Substitutions in a minibinder against a bacterial polymerase beta nucleotidyltransferase domain-containing protein

Target sequence: MIGEEEREALKSYFKNRKEIAFAFLFGSQAKGEATKLSDVDLAVYFYPEKRRPIEYEEKKFYAVEEEIWSELEKLLNKEVELLVLNRIPASIAASAIRGIPLVIKDWGLYIDFMEAITDEAEDFMEFIVKDYKERIELEKRS

Starting minibinder: SDDDDENGLSPEALKMVVAFIRSVIEIYLNAIEFNVEEVDDDDEVSEIVSIIASKMLKKLKRMRKSFGLKKSTYQELKDEFLFKLNKLL

Folding the sequences together gives this model.
Amino acid sequence: MIGEEEREALKSYFKNRKEIAFAFLFGSQAKGEATKLSDVDLAVYFYPEKRRPIEYEEKKFYAVEEEIWSELEKLLNKEVELLVLNRIPASIAASAIRGIPLVIKDWGLYIDFMEAITDEAEDFMEFIVKDYKERIELEKRS
Amino acid sequence: SDDDDENGLSPEALKMVVAFIRSVIEIYLNAIEFNVEEVDDDDEVSEIVSIIASKMLKKLKRMRKSFGLKKSTYQELKDEFLFKLNKLL
Repeated sequence: MIGEEEREALKSYFKNRKEIAFAFLFGSQAKGEATKLSDVDLAVYFYPEKRRPIEYEEKKFYAVEEEIWSELEKLLNKEVELLVLNRIPASIAASAIRGIPLVIKDWGLYIDFMEAITDEAEDFMEFIVKDYKERIELEKRS
Repeated sequence: SDDDDENGLSPEALKMVVAFIRSVIEIYLNAIEFNVEEVDDDDEVSEIVSIIASKMLKKLKRMRKSFGLKKSTYQELKDEFLFKLNKLL
């Protein structure tokens, strides 16, 4: 598990990257389940070119992604999995923001993003509830 | 005239919906905590809390309607959010 010094280094790194609006540590490192071989799972949200909280429609790649990824691996001397929240599915995004915040520079943009992913989760839950009601109806026939 | 404003969910579906709503409440509470943690200005803290809490309460009201929750269940979840919010602050 990365320790306090590594977390502070990550926070400082992300504070200095102007392109990043918010970032999270998640996965096994955030849960305290990391082993010596565990990757460091990091999620970042880049300031979007257009003011939209989610860019699912476009496979948007940011020019600095590889630079940031390489710098993070050097900083931590560990393998890093870097998730770009701007373009990933809402279920994975929700898991990431349940992790440990490293920086949140724009709380309004973060809140807009959070609302978008919870709205998608609500739609999915409505589907699950409907499917469950249909199964109960079938059981009444016995 | 009836047993609240809406028909209740089955016990199993109600359990799933309540658990889901609690997970959303936790996301909004975390959002408040994360965004006020290092803010020194009391007026700015108050603004952030007010905006995010208002958004959570609006979402909870909409979810009551979309899931058909009884008023008693809705009120319990609302009280749970407000209690946890007060504890956070």

All structures and effects on binding described here were computed, and none was measured.

Round 1 tested F20->I/S23->Y in the binder, and the pair was predicted to weaken binding greatly relative to the starting design, which served as the reference. On the binder's first helix, F20 had rested against target A121, E122 and M125, while S23 had hydrogen-bonded to target R98. The variant could not be placed reliably on the target. Losing the broad aromatic surface at position 20 or adding bulk at 23 could have been responsible.

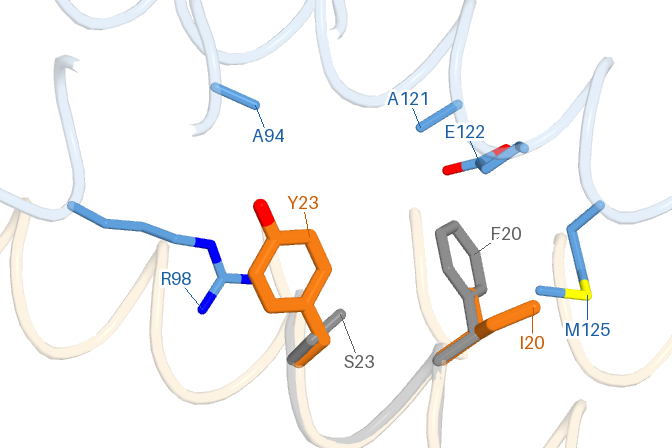
F20->I/S23->Y laid onto the reference pose, with old side chains in gray, new ones in orange and target residues, including R98, A121, E122 and M125, in blue. These views use one predicted model apiece and draw its polar contacts as dashes; a bond that most other predictions lack is treated as absent in the text.

In round 2, F34->I/K55->L came out ahead in the prediction. On the first helix, I34 kept the phenylalanine's contacts with target F24, P101 and I104 and also reached target W107. On the second helix, L55 gave up the lysine's salt bridge to target E115 and its contact with target I111, but still lay against E115. Binder Y28 gained hydrogen bonds to target E115 and T118, which may have compensated. Neither substitution could be credited alone, and both were carried into the new reference.

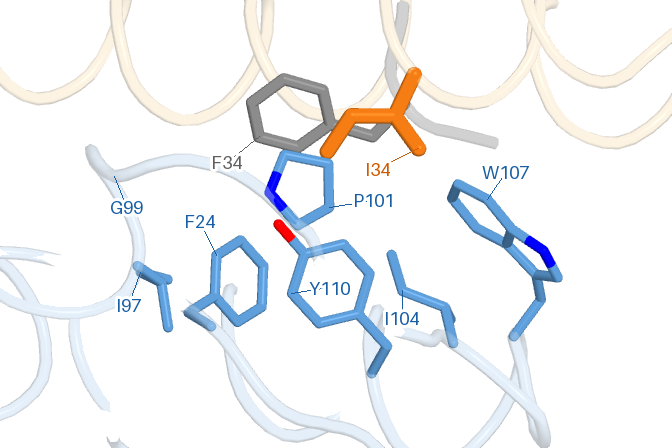
F34->I beside target F24, P101, I104 and W107.

Round 3, F20->L/S23->D/K59->G, fell far behind in the prediction, and no dependable binding arrangement emerged. Binder K59, on the second helix, had formed salt bridges with target E115 and D119 and a hydrogen bond with target T118. Glycine could supply none of these and tends to loosen helices. Binder S23 had only grazed target R98, so the loss of K59 or of the F20 ring seemed the likelier cause.

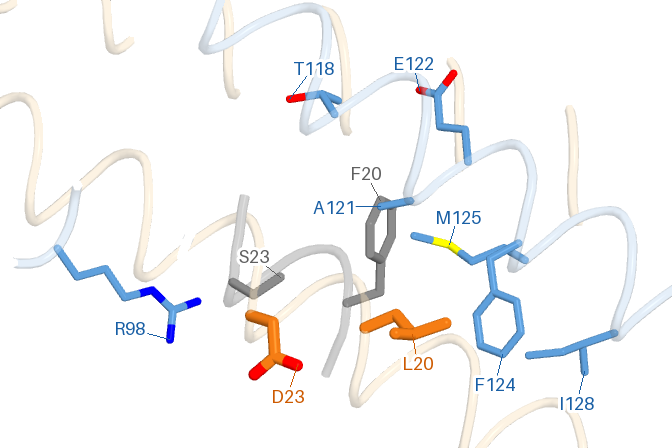
F20->L/S23->D near target R98, A121, E122 and M125.

Round 4 introduced L9->Y/E12->K/R62->S and was predicted to weaken binding sharply. In the reference, loop residue L9 had brushed target V129, E12 had hydrogen-bonded to target Y132, and R62 had paired with target D119 and E122. The variant's position was too uncertain to show new contacts. Removing a positive charge from beside that acidic patch was a plausible cost, as was reversing the charge at binder position 12.

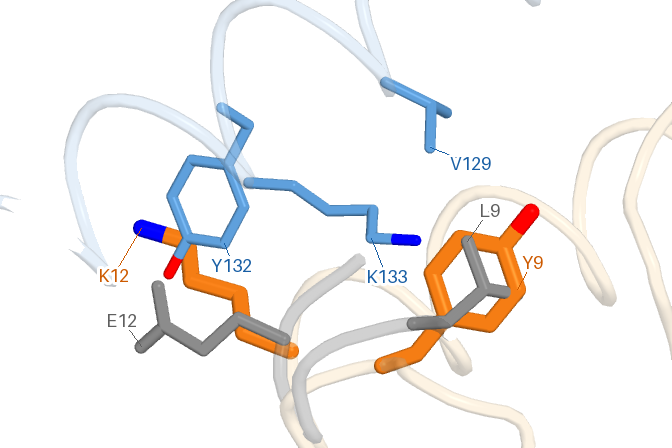
L9->Y/E12->K with target V129, Y132 and K133.

With V24->E/E38->K, round 5 came out far behind in the prediction. Binder E24 still touched target T118, but it put a carboxylate where a small nonpolar side chain had sat, probably at a cost in shedding water. Binder K38 lost the glutamate's hydrogen bond to target W107. Target E115 also lost its interactions with binder Y28, L55 and K59, suggesting a disturbance across both helices.

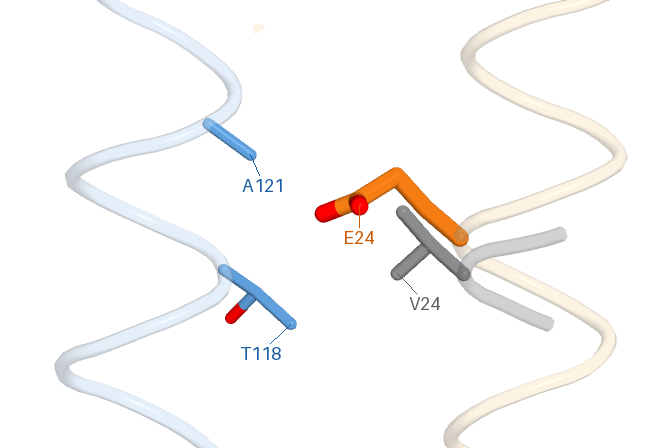
V24->E next to target T118 and A121.

Round 6 tried N7->H/I48->F, which left predicted binding about level. Binder N7, in a loop, had only skimmed target K133, and H7 found no lasting partner. On the second helix, F48 kept the contact with target W107 and extended to I111, while binder S66 lost a hydrogen bond to target E122. There appeared to be room for a ring at position 48, but the pair brought no net gain and was not kept.

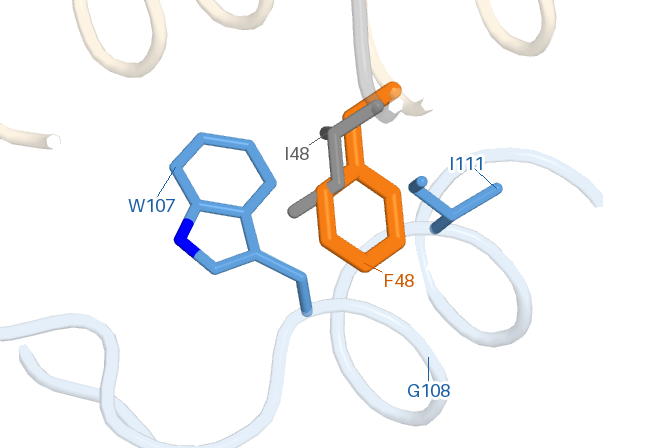
I48->F with target W107, G108 and I111.

The round 7 substitutions, A31->H/E38->R, were predicted to weaken binding severely. Binder A31 had fitted against target Y110 and M114, a spot where histidine may have been too large or too polar. Arginine also replaced the binder glutamate that had accepted a hydrogen bond from target W107. Without a trustworthy model of the complex, neither explanation could be checked.

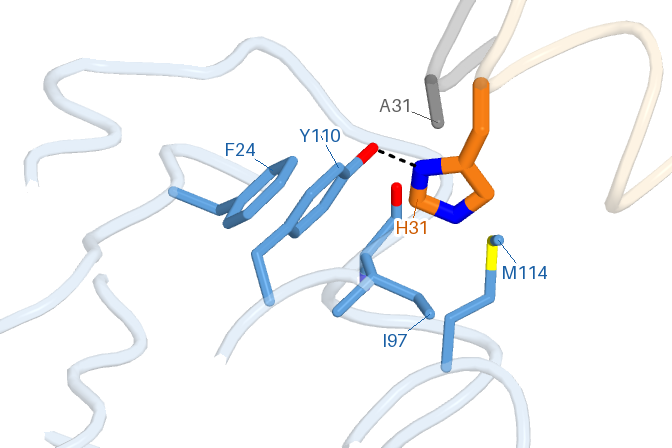
A31->H among target F24, I97, Y110 and M114.

In round 8, S23->G/N30->D/R62->L landed far behind in the prediction and gave no reliable placement. Binder N30 had hydrogen-bonded to the backbone of target I97, and aspartate lacks the amide that lets asparagine donate such a bond. Leucine at 62 removed the charge that had paired with target D119 and E122, and glycine at 23 may have destabilized the first helix. Any of these could have contributed.

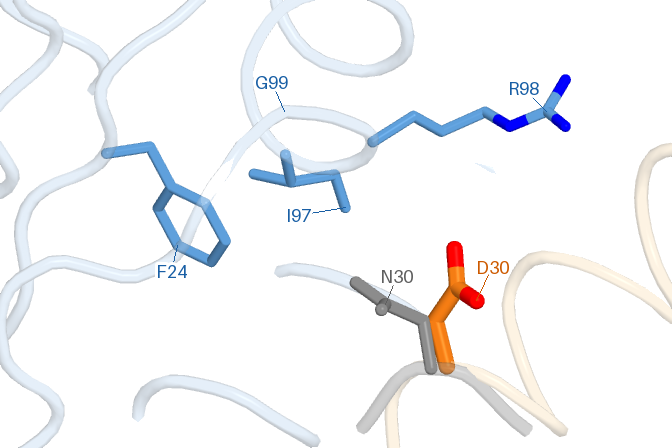
N30->D near target I97, R98 and G99.

Round 9 combined E12->H/I27->W/F67->Y, with a large predicted weakening of binding. Binder H12 stayed against target Y132 without the hydrogen bond, and Y67 gained one to the backbone of target E122. Where I27 had touched target A94 and M114, W27 met A94, R98, I117 and T118. Nearby, binder N30 lost its bond to target I97 and binder A31 left target Y110, so the bulky indole may have pried this stretch of helix away.

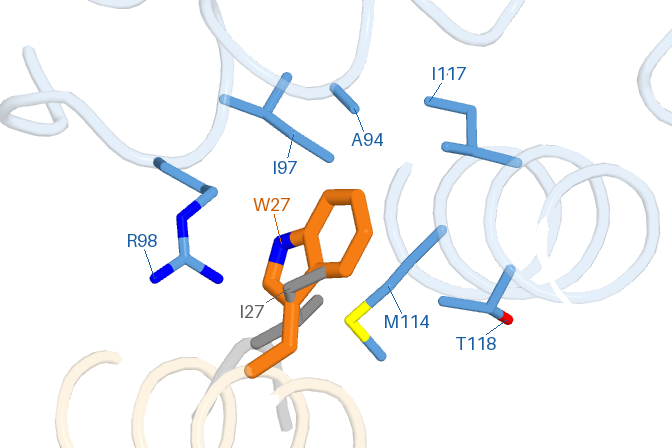
I27->W surrounded by target A94, R98, M114, I117 and T118.

D3->F/S66->W, in round 10, came out far behind in the prediction, with no convincing bound arrangement. Loop residue D3 had made no persistent contact with the target, whereas S66, on the second helix, had hydrogen-bonded to target E122 and E126. Exchanging that small hydroxyl side chain for a large ring seemed the likelier problem, although it was not tested alone.

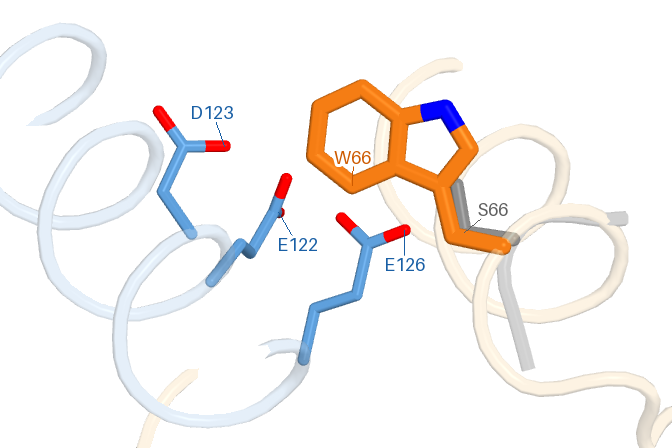
S66->W beside target E122, D123 and E126.

Round 11 made I34->V/E38->K/M63->H and was predicted to weaken binding greatly. The shorter V34 no longer reached target F24, K38 again lacked the hydrogen bond to target W107, and H63 lay against target E122 as methionine had. Binder Y28 lost its hold on target T118, though binder I27 and N30 gained contacts at target I97 and G99. Poorer filling of the hydrophobic patch was a possible cause, as was the positive charge at 38, shared with rounds 5 and 7.

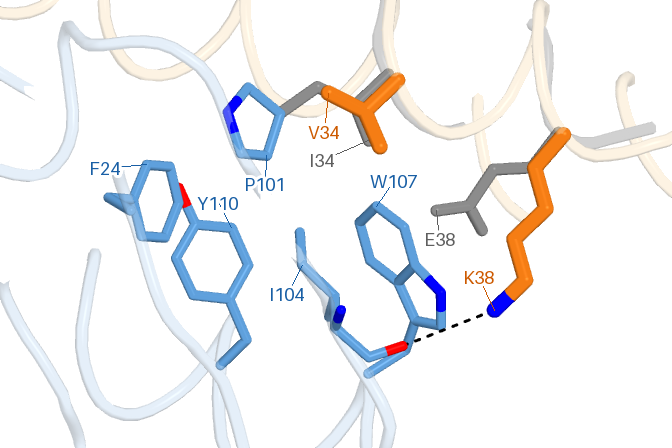
I34->V/E38->K with target F24, P101, I104 and W107.

In round 12, S23->P/Y28->R/M63->F trailed far behind in the prediction and could not be positioned with any certainty. Proline at 23 probably disrupted the first helix, since it cannot donate a backbone hydrogen bond. Arginine also replaced a tyrosine that had leaned on target M114 and hydrogen-bonded to target E115 and T118. The effect of a ring at binder position 63, beside target E122, could not be separated out.

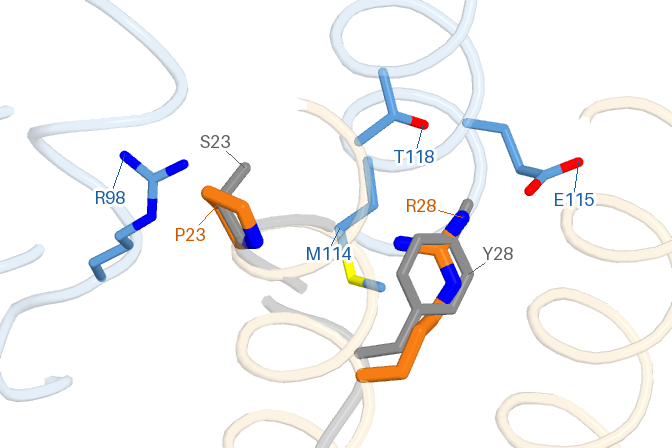
Y28->R/S23->P laid onto the reference pose, near target R98, M114, E115 and T118.

Round 13, E12->G/S23->F/I34->V, was predicted to weaken binding. Binder G12 lost the hydrogen bond and most of the contact with target Y132, and V34 again fell short of target F24. Binder F23 settled against target A94 and R98, showing that a ring could fit there in the model, but the added contact apparently did not offset the losses. The round 2 design remained the reference.

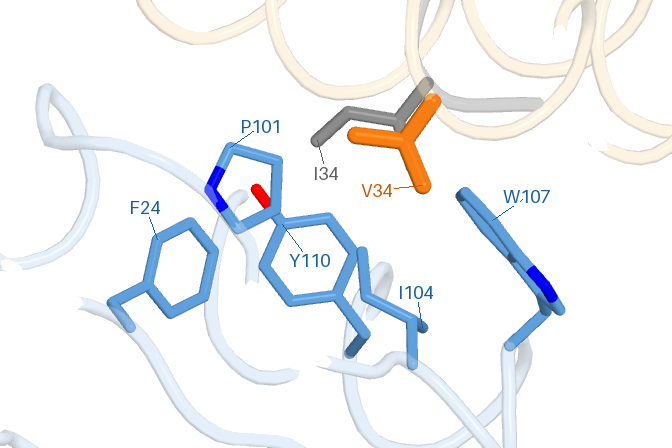
I34->V facing target F24, P101, I104 and W107.

Round 14 tested Y28->H/I34->F/N35->A, which was predicted to strengthen binding. Binder H28 kept the contact with target M114 and the hydrogen bond to E115, but let go of T118. The restored F34 spread across target P101, L102, V103, I104 and W107 without touching F24, and A35 kept the asparagine's contact with target W107. Farther along the helix, binder S23 met target R98, binder E26 formed a salt bridge with it, and binder I27 reached target I97. Smaller side chains at 28 and 35 may have let the helix seat more snugly, though no substitution was isolated. All three were carried into the new reference.

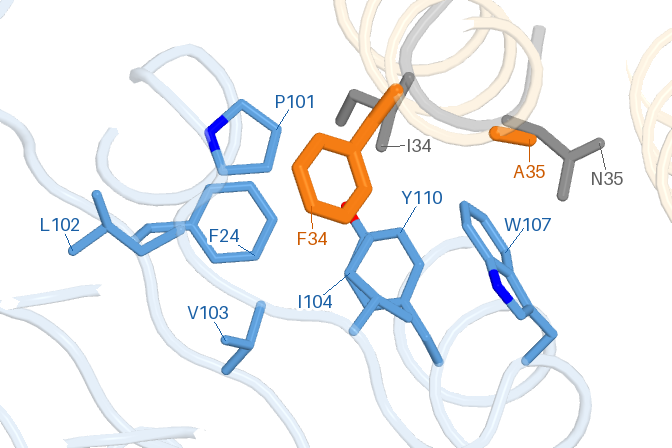
I34->F/N35->A with target P101, L102, V103, I104 and W107.

In round 15, V24->N/I48->W/F67->M came out far behind in the prediction. Binder N24 still touched target T118, and W48 kept target W107 while adding I111, which binder I51 lost. M67 retained target E122 and M125 but not E126. These modest shifts did not explain the size of the drop, although a polar residue at 24 had also accompanied the loss in round 5.

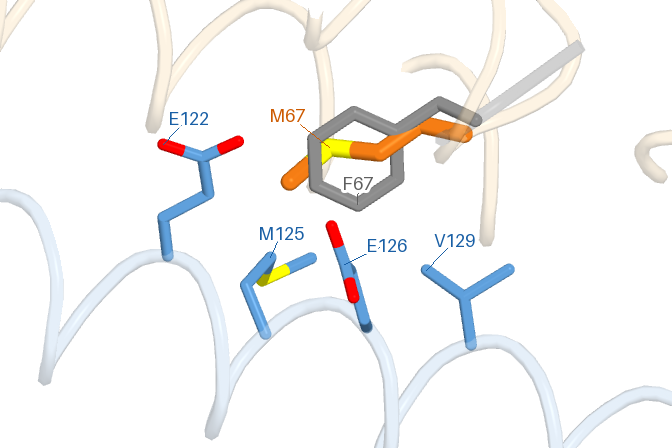
F67->M near target E122, M125, E126 and V129.

Round 16 introduced S23->A/I27->E/S66->A and was predicted to weaken binding. Binder E27 formed a salt bridge with target R98, but binder E26 lost its own, and the isoleucine's contacts with target A94, M114 and T118 disappeared. A23 made only faint contact with target R98, and A66 touched target E126 without hydrogen-bonding to it. The variant seemed to have given up nonpolar contact merely to trade one salt bridge for another, and it was not kept.

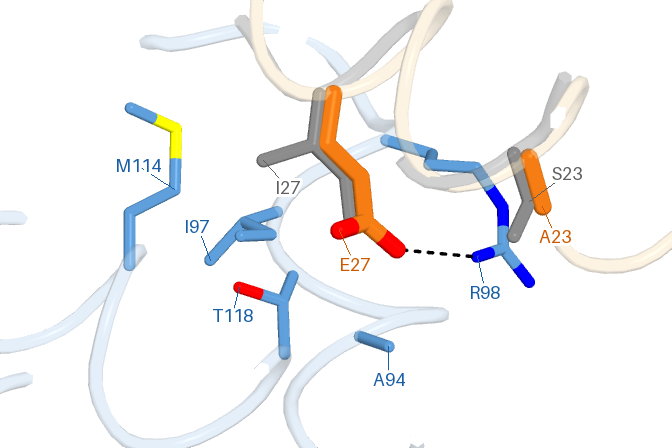
I27->E/S23->A beside target A94, I97, R98, M114 and T118.

The best design overall was that of round 14, which came out far ahead of the start in the prediction and had a confidently modelled interface. Its net changes were Y28->H/N35->A/K55->L, since position 34 had returned to phenylalanine.

Final minibinder: SDDDDENGLSPEALKMVVAFIRSVIEIHLNAIEFAVEEVDDDDEVSEIVSIIASLMLKKLKRMRKSFGLKKSTYQELKDEFLFKLNKLL

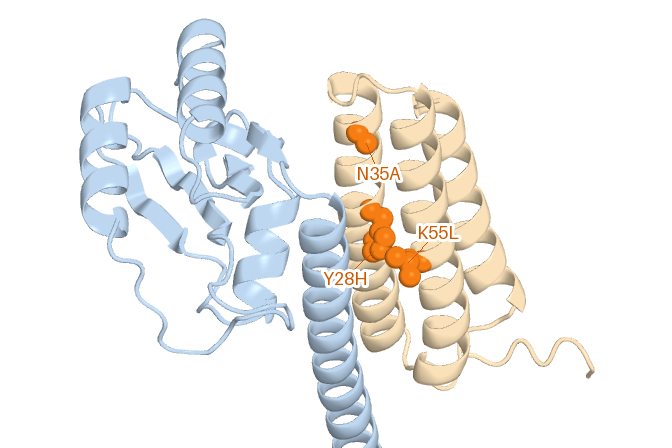
The final complex, with the target in pale blue, the binder in pale orange and the side chains that differ from the start as orange spheres.

Because substitutions always came in groups, preferences at single positions remained inferences. The predictions favored a largely nonpolar face on the binder's first helix: an aromatic ring at 20 against target A121 and M125, compact hydrophobic side chains at 24 and 27 around target T118 and M114, and alanine at 31. At 34 they favored phenylalanine or isoleucine over the target's P101, I104 and W107 patch, with alanine at 35 and isoleucine at 48 also covering W107. Leucine served at 55, beside target E115.

Around this face, the predictions favored matched polar groups. Positive K59 and R62 on the binder met the target's acidic E115, D119 and E122, and binder E26 met target R98. Binder E12, H28, N30 and S66 supplied hydrogen bonds to target Y132, E115, the I97 and G99 backbone, and E126, respectively. The predictions went against designs that removed the positive charges at 59 or 62, replaced E12 or F20, made 24 or 27 polar, shortened 34 to valine, added bulk at 27, 31 or 66, made 38 positive, or put glycine or proline into the interface helices.